# A nanobody against dUTP diphosphatase

The target was dUTP diphosphatase from a Caulobacteraceae bacterium.

Target sequence: MELQHVGLDTACLYKDTSTNGNSGFDLYTVYDTVFPAGKVTMLNLYVAGKTVSGSGYWLLPRSSMSKTPLRLANSVGLIDPEYRGSLMAAIHNTGDADVTISRGTRLVQLALPSLEPFSVKWVDSLPQTTRGAGGFGSTG

Starting nanobody, numbered sequentially like the target: QVQLVESGGALVQPGGSLRLSCAASGFGLGVDFSRWYRQAPGKEREWVAGMDMDPGRTSYEDSVKGRFTISRDDARNTVYLQMNSLKPEDTAVYYCNVIKRRQYWGQGTQVTVSS

In silico complex, binder last:
Amino acid sequence: MELQHVGLDTACLYKDTSTNGNSGFDLYTVYDTVFPAGKVTMLNLYVAGKTVSGSGYWLLPRSSMSKTPLRLANSVGLIDPEYRGSLMAAIHNTGDADVTISRGTRLVQLALPSLEPFSVKWVDSLPQTTRGAGGFGSTG
Amino acid sequence: QVQLVESGGALVQPGGSLRLSCAASGFGLGVDFSRWYRQAPGKEREWVAGMDMDPGRTSYEDSVKGRFTISRDDARNTVYLQMNSLKPEDTAVYYCNVIKRRQYWGQGTQVTVSS
Repeated sequence: MELQHVGLDTACLYKDTSTNGNSGFDLYTVYDTVFPAGKVTMLNLYVAGKTVSGSGYWLLPRSSMSKTPLRLANSVGLIDPEYRGSLMAAIHNTGDADVTISRGTRLVQLALPSLEPFSVKWVDSLPQTTRGAGGFGSTG
Repeated sequence: QVQLVESGGALVQPGGSLRLSCAASGFGLGVDFSRWYRQAPGKEREWVAGMDMDPGRTSYEDSVKGRFTISRDDARNTVYLQMNSLKPEDTAVYYCNVIKRRQYWGQGTQVTVSS
């Protein structure tokens, strides 16, 4: 996969350039975040991505999330092939108390449709998905 | 139709200042991220500064920290890059980048720092 840090000090959180034989690539919570009891919070992950094949991909919970009251509100995230925005996780706190997650906590992971292990190339910008008439491969 | 137009690039002396503007049209405010990149002759494009539109967090490449400031005017639908204490190594074409569901780029504005 090609991944991009989206405008913030996220690069220092990431040491790996592969899944290391696993199917998932962990994403990090960039800022200390409070998840209010009973609410859904949109967690910004400050990463954008694409698959090498140009397919869609998954944003999935890590198994460690099951030991908390936090759940993905949409169960699994389907990332469209042409999505180039920052990845967001809709986190539902199903508990009775607020939950605080510290910077550097891993709640979610990326997976290919095939579940095969993959390498990550960190890039400064992602290629456009549709051909445009001008500029840096702009769409439209 | 979304369009980004950079302006404010000029020739300045070392130690001078410039303010770059990136005017967005074809959409209102609500973009997720605003960013500035630069590309010097013969080099790859590099990230310079970024702004998270909620809650307005900013981040800078190490060589520009303390000299450059990214800001936004929501009423004018415009992102700015204030560049102070300019050095010859800051000579580049500067590009505005806006991230929503898609990423948008301007055509660039030339900054030249020379005595």

All structures and binding effects here were computed rather than measured, and could be mistaken.

## Contacts across the three CDRs

Round 1 combined R35H, D52N and I99V, and the variant was predicted to come out far behind the starting design. In the binder, Arg35 of CDR1 had hydrogen-bonded to the backbone of target His5, Asp52 of CDR2 had rested against target Leu8, and Ile99 of CDR3 had packed against target Val6 and Gly85. The substitutions shortened a donor, removed a charge and trimmed a hydrophobic group. No reliable pose emerged, so their effects could not be separated.

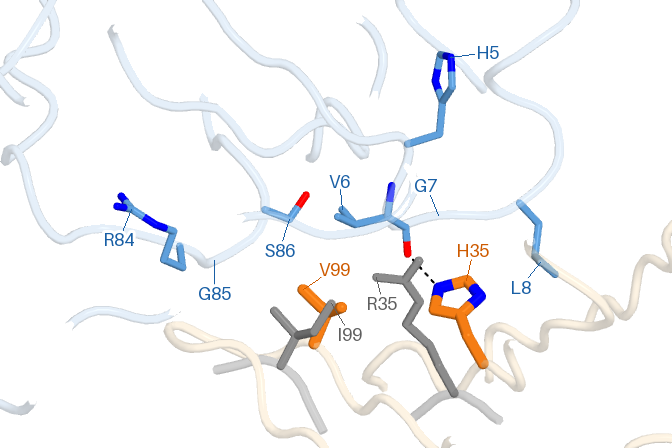
I99V and R35H near target His5, Val6 and Gly85, with old side chains gray, new ones orange and target residues blue. Only one of the repeated predictions is pictured each time, with dashes for its possible hydrogen bonds; the description keeps to bonds found in a majority of the models.

In round 2, with R35T, R57F and Q103N, predicted engagement with the target faded sharply. The binder's Arg57, in CDR2, had lain against target Tyr31 and hydrogen-bonded to Tyr46. Its Gln103, in CDR3, had hydrogen-bonded to target Gln4, the backbone of Arg84 and, through its own backbone, Gln128. Phenylalanine has no side-chain donor, and threonine and asparagine reach less far than the residues they replaced. These were plausible costs, but the variant could not be placed with confidence.

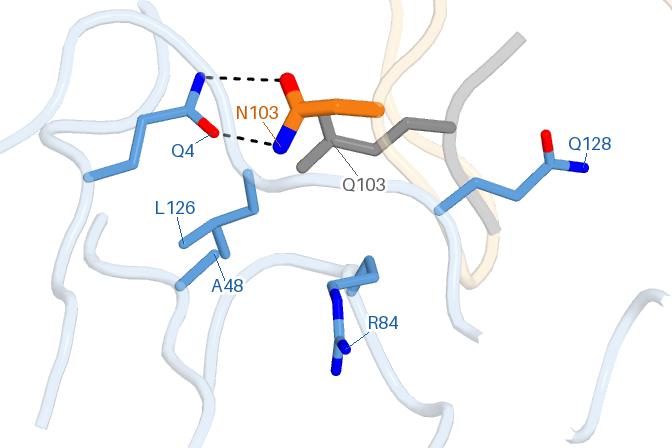
Q103N with target Gln4, Arg84 and Gln128.

## The tip of CDR3

Given R102Y alone, the round 3 variant was expected to surpass the starting design in binding. The binder's Arg102 had formed a salt bridge with target Glu82. Tyrosine instead packed against Glu82 and Arg131 and hydrogen-bonded to the latter. The pose shifted, bringing binder Tyr104 against target Gly132 and breaking the bond between binder Gln103 and target Gln128. A neutral side chain may have suited a site flanked by both charges better than a cation did. This variant became the working design.

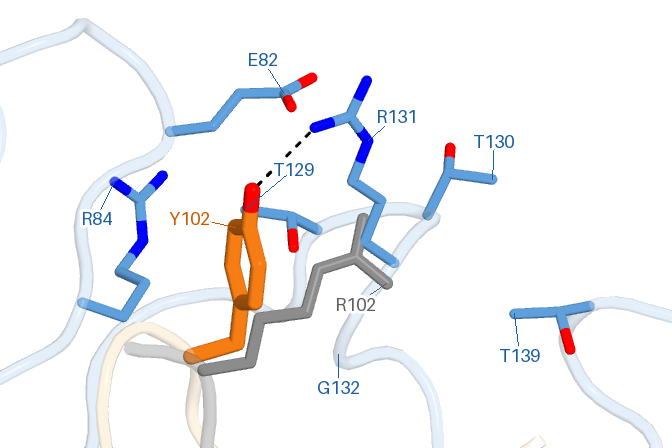
R102Y with target Glu82 and Arg131.

Round 4 introduced R57Y, R101Y and Y102N, which likely made the nanobody a much looser binder than the working design. The binder's Arg101 had formed a salt bridge with target Asp80, packed against Tyr83 and paired its backbone with those of Arg84 and Gly85. Two cations gave way to aromatic rings while the ring at 102 was removed. With no dependable pose, the loss could not be traced to any one change.

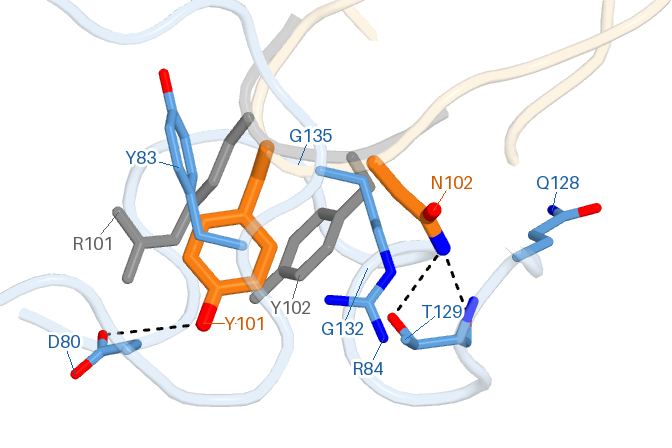
R101Y and Y102N with target Asp80, Tyr83 and Arg84.

For predicted binding, the round 5 combination of R57Y, I99L and R101Y was strongly detrimental. Leucine kept the hydrophobic volume of binder Ile99 but moved its branch point, which could have altered the fit against target Val6 and Gly85. Again the pose was unresolved. R57Y and R101Y were shared with the previous round, but neither had been tried alone.

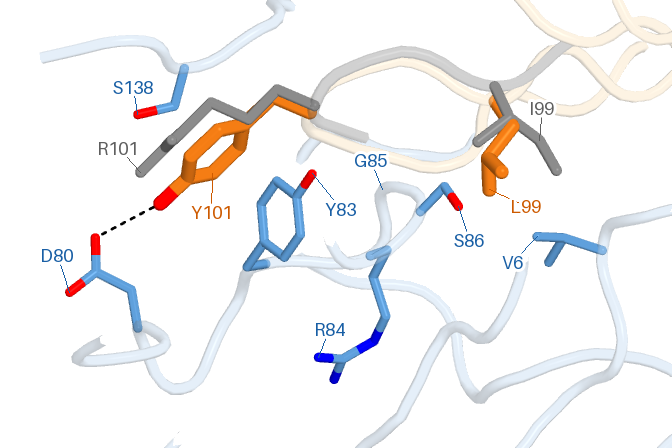
R101Y and I99L with target Val6, Asp80, Tyr83 and Gly85.

## CDR2 and position 102

With D52N, R57H and Y102T included, the round 6 binder was predicted to underperform the working design by a wide margin. In that design, binder Asp52 lay against target Tyr46 and binder Arg57 against target Tyr31. Histidine is shorter than arginine and usually uncharged, so it might have matched that aromatic ring less well. No trustworthy pose was available to check this, or to show what threonine did near target Glu82.

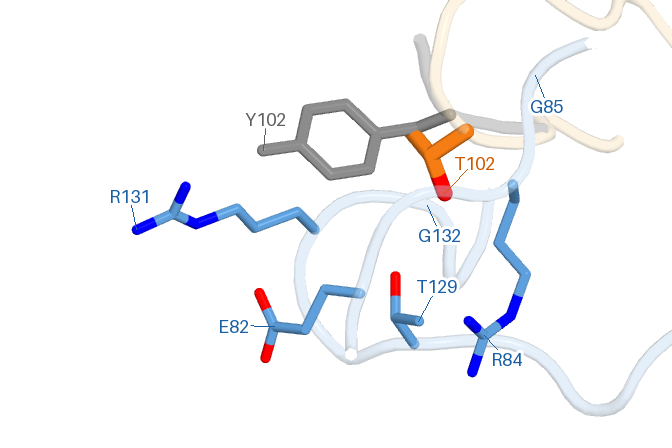
Y102T laid onto the earlier design's pose, with target Glu82 and Arg131.

Round 7 tried G50S, R57S and Y102V, and the variant was expected to finish far behind the working design. The binder's Gly50, in CDR2, had made no consistent contact. Its Arg57 and Tyr102 were both cut down to small residues, with less surface to offer target Tyr31, Glu82 and Arg131. The binding mode was uncertain, and Tyr102 stayed in the working design.

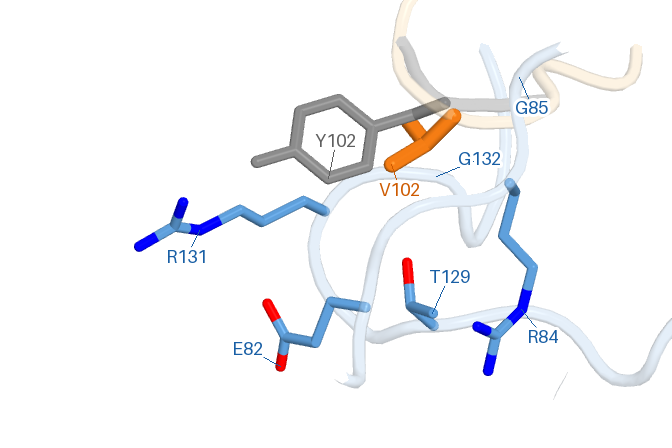
Y102V laid onto the earlier design's pose, with target Glu82 and Arg131.

## Position 101 and the CDR1 and CDR2 loops

In round 8, with D32Y, T58F and R101Y, predicted engagement remained about steady. The binder's Asp32, in CDR1, had only grazed target Met88, and neither new ring at 32 or 58 found a lasting partner. Binder Tyr101 replaced the salt bridge to target Asp80 with a hydrogen bond, added packing against Glu82, and kept both the Tyr83 contact and the backbone pairing. Its neighbour Tyr102 moved its hydrogen bond from target Arg131 to Glu82. The salt bridge thus appeared dispensable, although these substitutions were not retained.

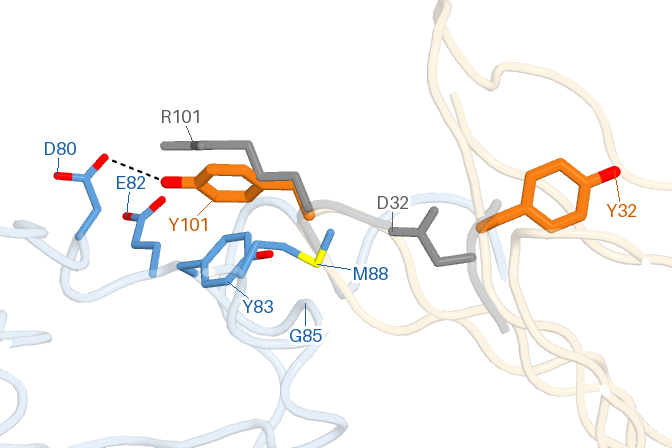
R101Y and D32Y with target Asp80, Glu82, Tyr83 and Met88.

Given F33I, K100S and R101Y, the round 9 variant was expected to bind better than the working design. Binder Tyr101 and Tyr102 behaved as in round 8. In CDR1, Phe33 had packed against target Val6, Tyr46 and Ser86, whereas isoleucine kept only Tyr46. Binder Ser100 made a backbone hydrogen bond with target Gly85, which the lysine had merely brushed in the working design. A smaller side chain might have let CDR3 settle closer, but no substitution was isolated. All three were carried forward.

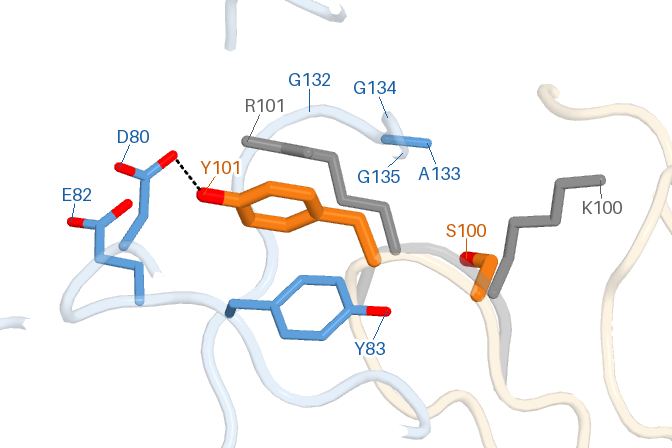
R101Y and K100S with target Asp80, Glu82 and Tyr83.

Round 10 brought L29S in CDR1 with D54T and P55N in CDR2, which likely made the nanobody a tighter binder than the working design. None of these positions had held a stable contact, and afterwards only Asn55 came close to the target, at Tyr46. Elsewhere, binder Asp52 gained a hydrogen bond to target Asn44, binder Asp32 packed against target Met88, and binder Gln107 against target Phe136, while Ser100 lost its backbone bond. The benefit was probably indirect, perhaps through a change in loop shape. This became the working design.

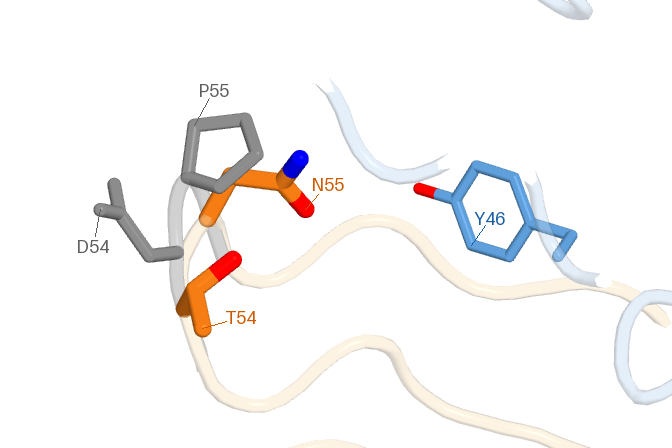
P55N and D54T with target Tyr46.

## The surface facing target residues 4 to 8

In round 11, R35S, D52I and S59R together were highly detrimental to modelled binding. The binder's Asp52 had been hydrogen-bonding to target Asn44 and Tyr46, which an isoleucine side chain cannot do. Binder Ser59 had sat against target Leu8, where a long cation might have been awkward, and binder Arg35 had only skirted target Gln4, His5 and Val6. No convincing pose was found to distinguish these possibilities.

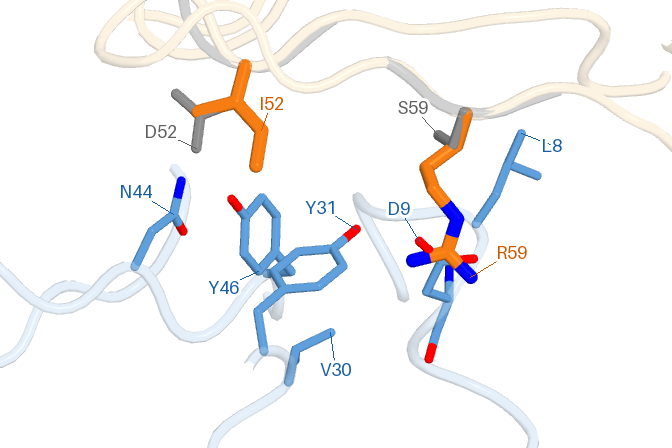
S59R and D52I laid onto the earlier design's pose, with target Leu8, Asn44 and Tyr46.

With R35Y as its only substitution, the round 12 binder was predicted to bind far more weakly than the working design. Unlike the lightly engaged arginine, tyrosine packed against target Val6 and hydrogen-bonded to the backbone of Val6 and Gly7. However, the binder's framework residue Trp47 lost its packing against those same residues. The new ring may have competed with the tryptophan, and the arginine may have mattered more than its sparse contacts suggested.

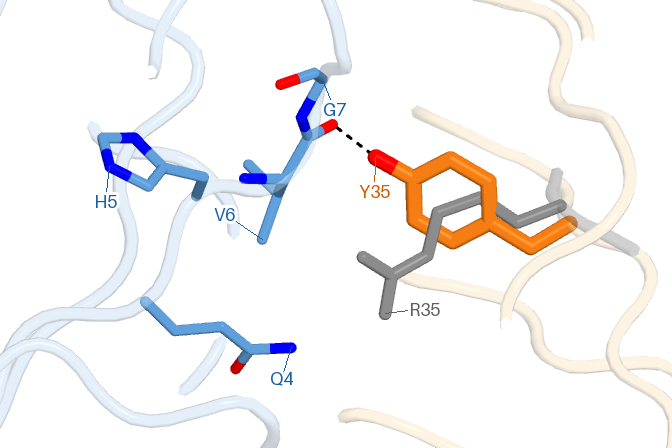
R35Y with target Val6 and Gly7.

## CDR3 and the loop at target residues 80 to 86

Round 13 combined Y101R, Y102N and Q103Y, and the variant was predicted to come out far behind the working design. Arginine returned to binder position 101, and position 102 lost a ring that had touched target Glu82, Thr129, Arg131 and Gly132. The binder's Gln103 had bridged target Gln4 and the Arg84 backbone, a job for which a bulky tyrosine seemed poorly shaped. Without a credible pose, this remained conjecture.

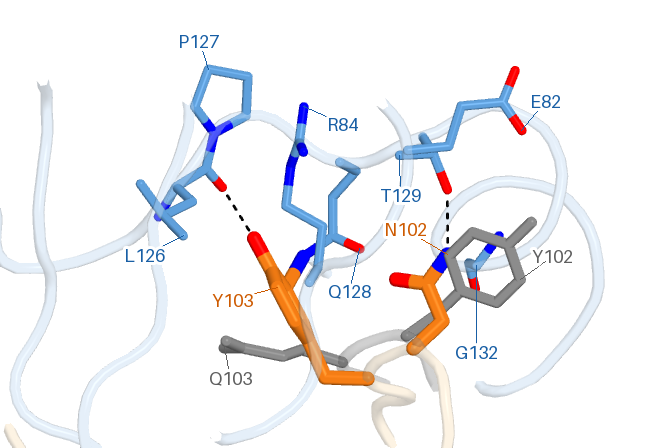
Q103Y and Y102N with target Glu82, Arg84 and Thr129.

In round 14, with D32I, I33M and Y102N, predicted engagement intensified. Binder Met33 kept the packing against target Tyr46 but not Val6, and binder Ile32 only lightly met target Asn44, Tyr83, Ser86 and Met88. Binder Asn102 gave up the tyrosine's contacts and just grazed target Arg84 and Thr129. The binder also lost Tyr101's hydrogen bond to target Asp80 and Gln107's contact with target Phe136.

These thinner contacts did not explain the gain, though removing a charge beside target Met88 might have helped. All three substitutions entered the working design. Asn102 was evidently tolerable here, which cast suspicion on its companions in rounds 4 and 13.

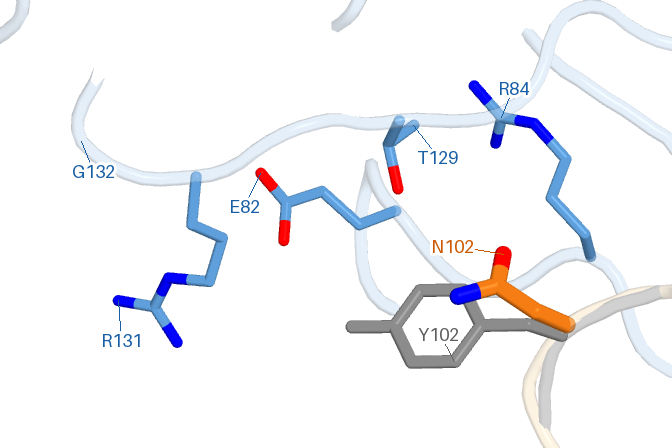
Y102N with target Glu82, Arg84, Thr129 and Arg131.

Given R57M, I99L and Y101N, the round 15 variant was expected to fall far short of the working design in binding. The pose shifted, and binder Met57 did not keep the arginine's contact with target Tyr31. Binder Leu99 still packed against target Val6 and Gly85, and added Ser86. Binder Asn101 packed only against target Phe136, having lost Glu82, Tyr83 and the backbone pairing with Arg84 and Gly85. A large side chain at 101 may help hold that pairing in place, as both arginine and tyrosine had preserved it.

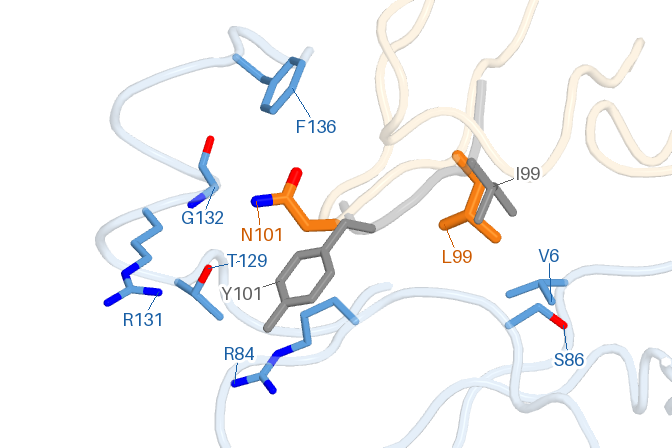
Y101N and I99L with target Val6, Arg84 and Phe136.

## Positions 32, 35 and 52

Round 16 introduced I32L, R35K and D52E, which likely left the nanobody a far looser binder than the working design. Binder Leu32 only brushed target Ser86, and binder Lys35 packed against target Val6. The longer Glu52 lost the aspartate's bond to target Asn44, instead hydrogen-bonding to Tyr31 and Tyr46 and touching Leu8. The pose moved, and binder Met33 took over from Trp47 against target Leu8. Although each substitution kept its chemical class, the changed shapes together seemed to disturb the fit.

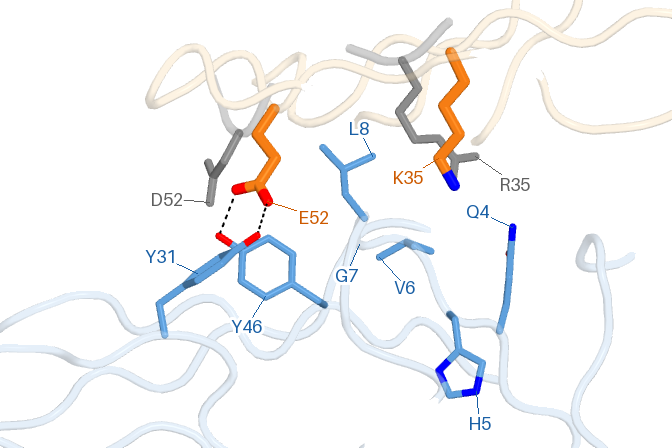
D52E and R35K with target Val6, Leu8, Tyr31 and Tyr46.

## What the target wants from a binder

The best design came from round 14. It differed from the start by L29S, D32I, F33M, D54T, P55N, K100S, R101Y and R102N, had a confidently modelled interface, and was predicted to bind far better.

Final sequence: QVQLVESGGALVQPGGSLRLSCAASGFGSGVIMSRWYRQAPGKEREWVAGMDMTNGRTSYEDSVKGRFTISRDDARNTVYLQMNSLKPEDTAVYYCNVISYNQYWGQGTQVTVSS

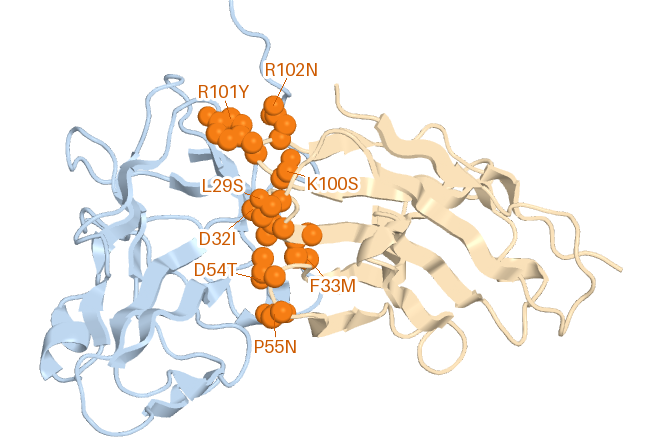
The whole final complex, with the target pale blue, the binder pale orange and side chains that differ from the start as orange spheres.

The predictions favored a CDR3 held against the target's loop around Arg84 and Gly85. In the binder, Ile99 supplied hydrophobic packing against target Val6 and Gly85, and Tyr101 covered target Glu82 and Tyr83 while pairing its backbone with the loop. Binder Gln103 supplied an amide able to reach both target Gln4 and the Arg84 backbone. Neither original CDR3 salt bridge was needed, and position 102 did well with neutral tyrosine or, in the final setting, asparagine.

On the other side, the predictions favored a hydrophobic residue at binder position 33 against target Tyr46, and a short carboxylate at 52 bonding to target Asn44 and Tyr46. Binder Arg57 lay against target Tyr31, while binder Trp47 and the small Ser59 met target Leu8.

They argued against replacing the binder's Arg35, Asp52, Arg57, Ile99 or Gln103, even with close relatives, since every variant that did so was predicted to bind far worse. Only R35Y was tried alone, so the case for the others was circumstantial. That substitution also warned against adding a bulky group whose new contacts come at the expense of existing packing.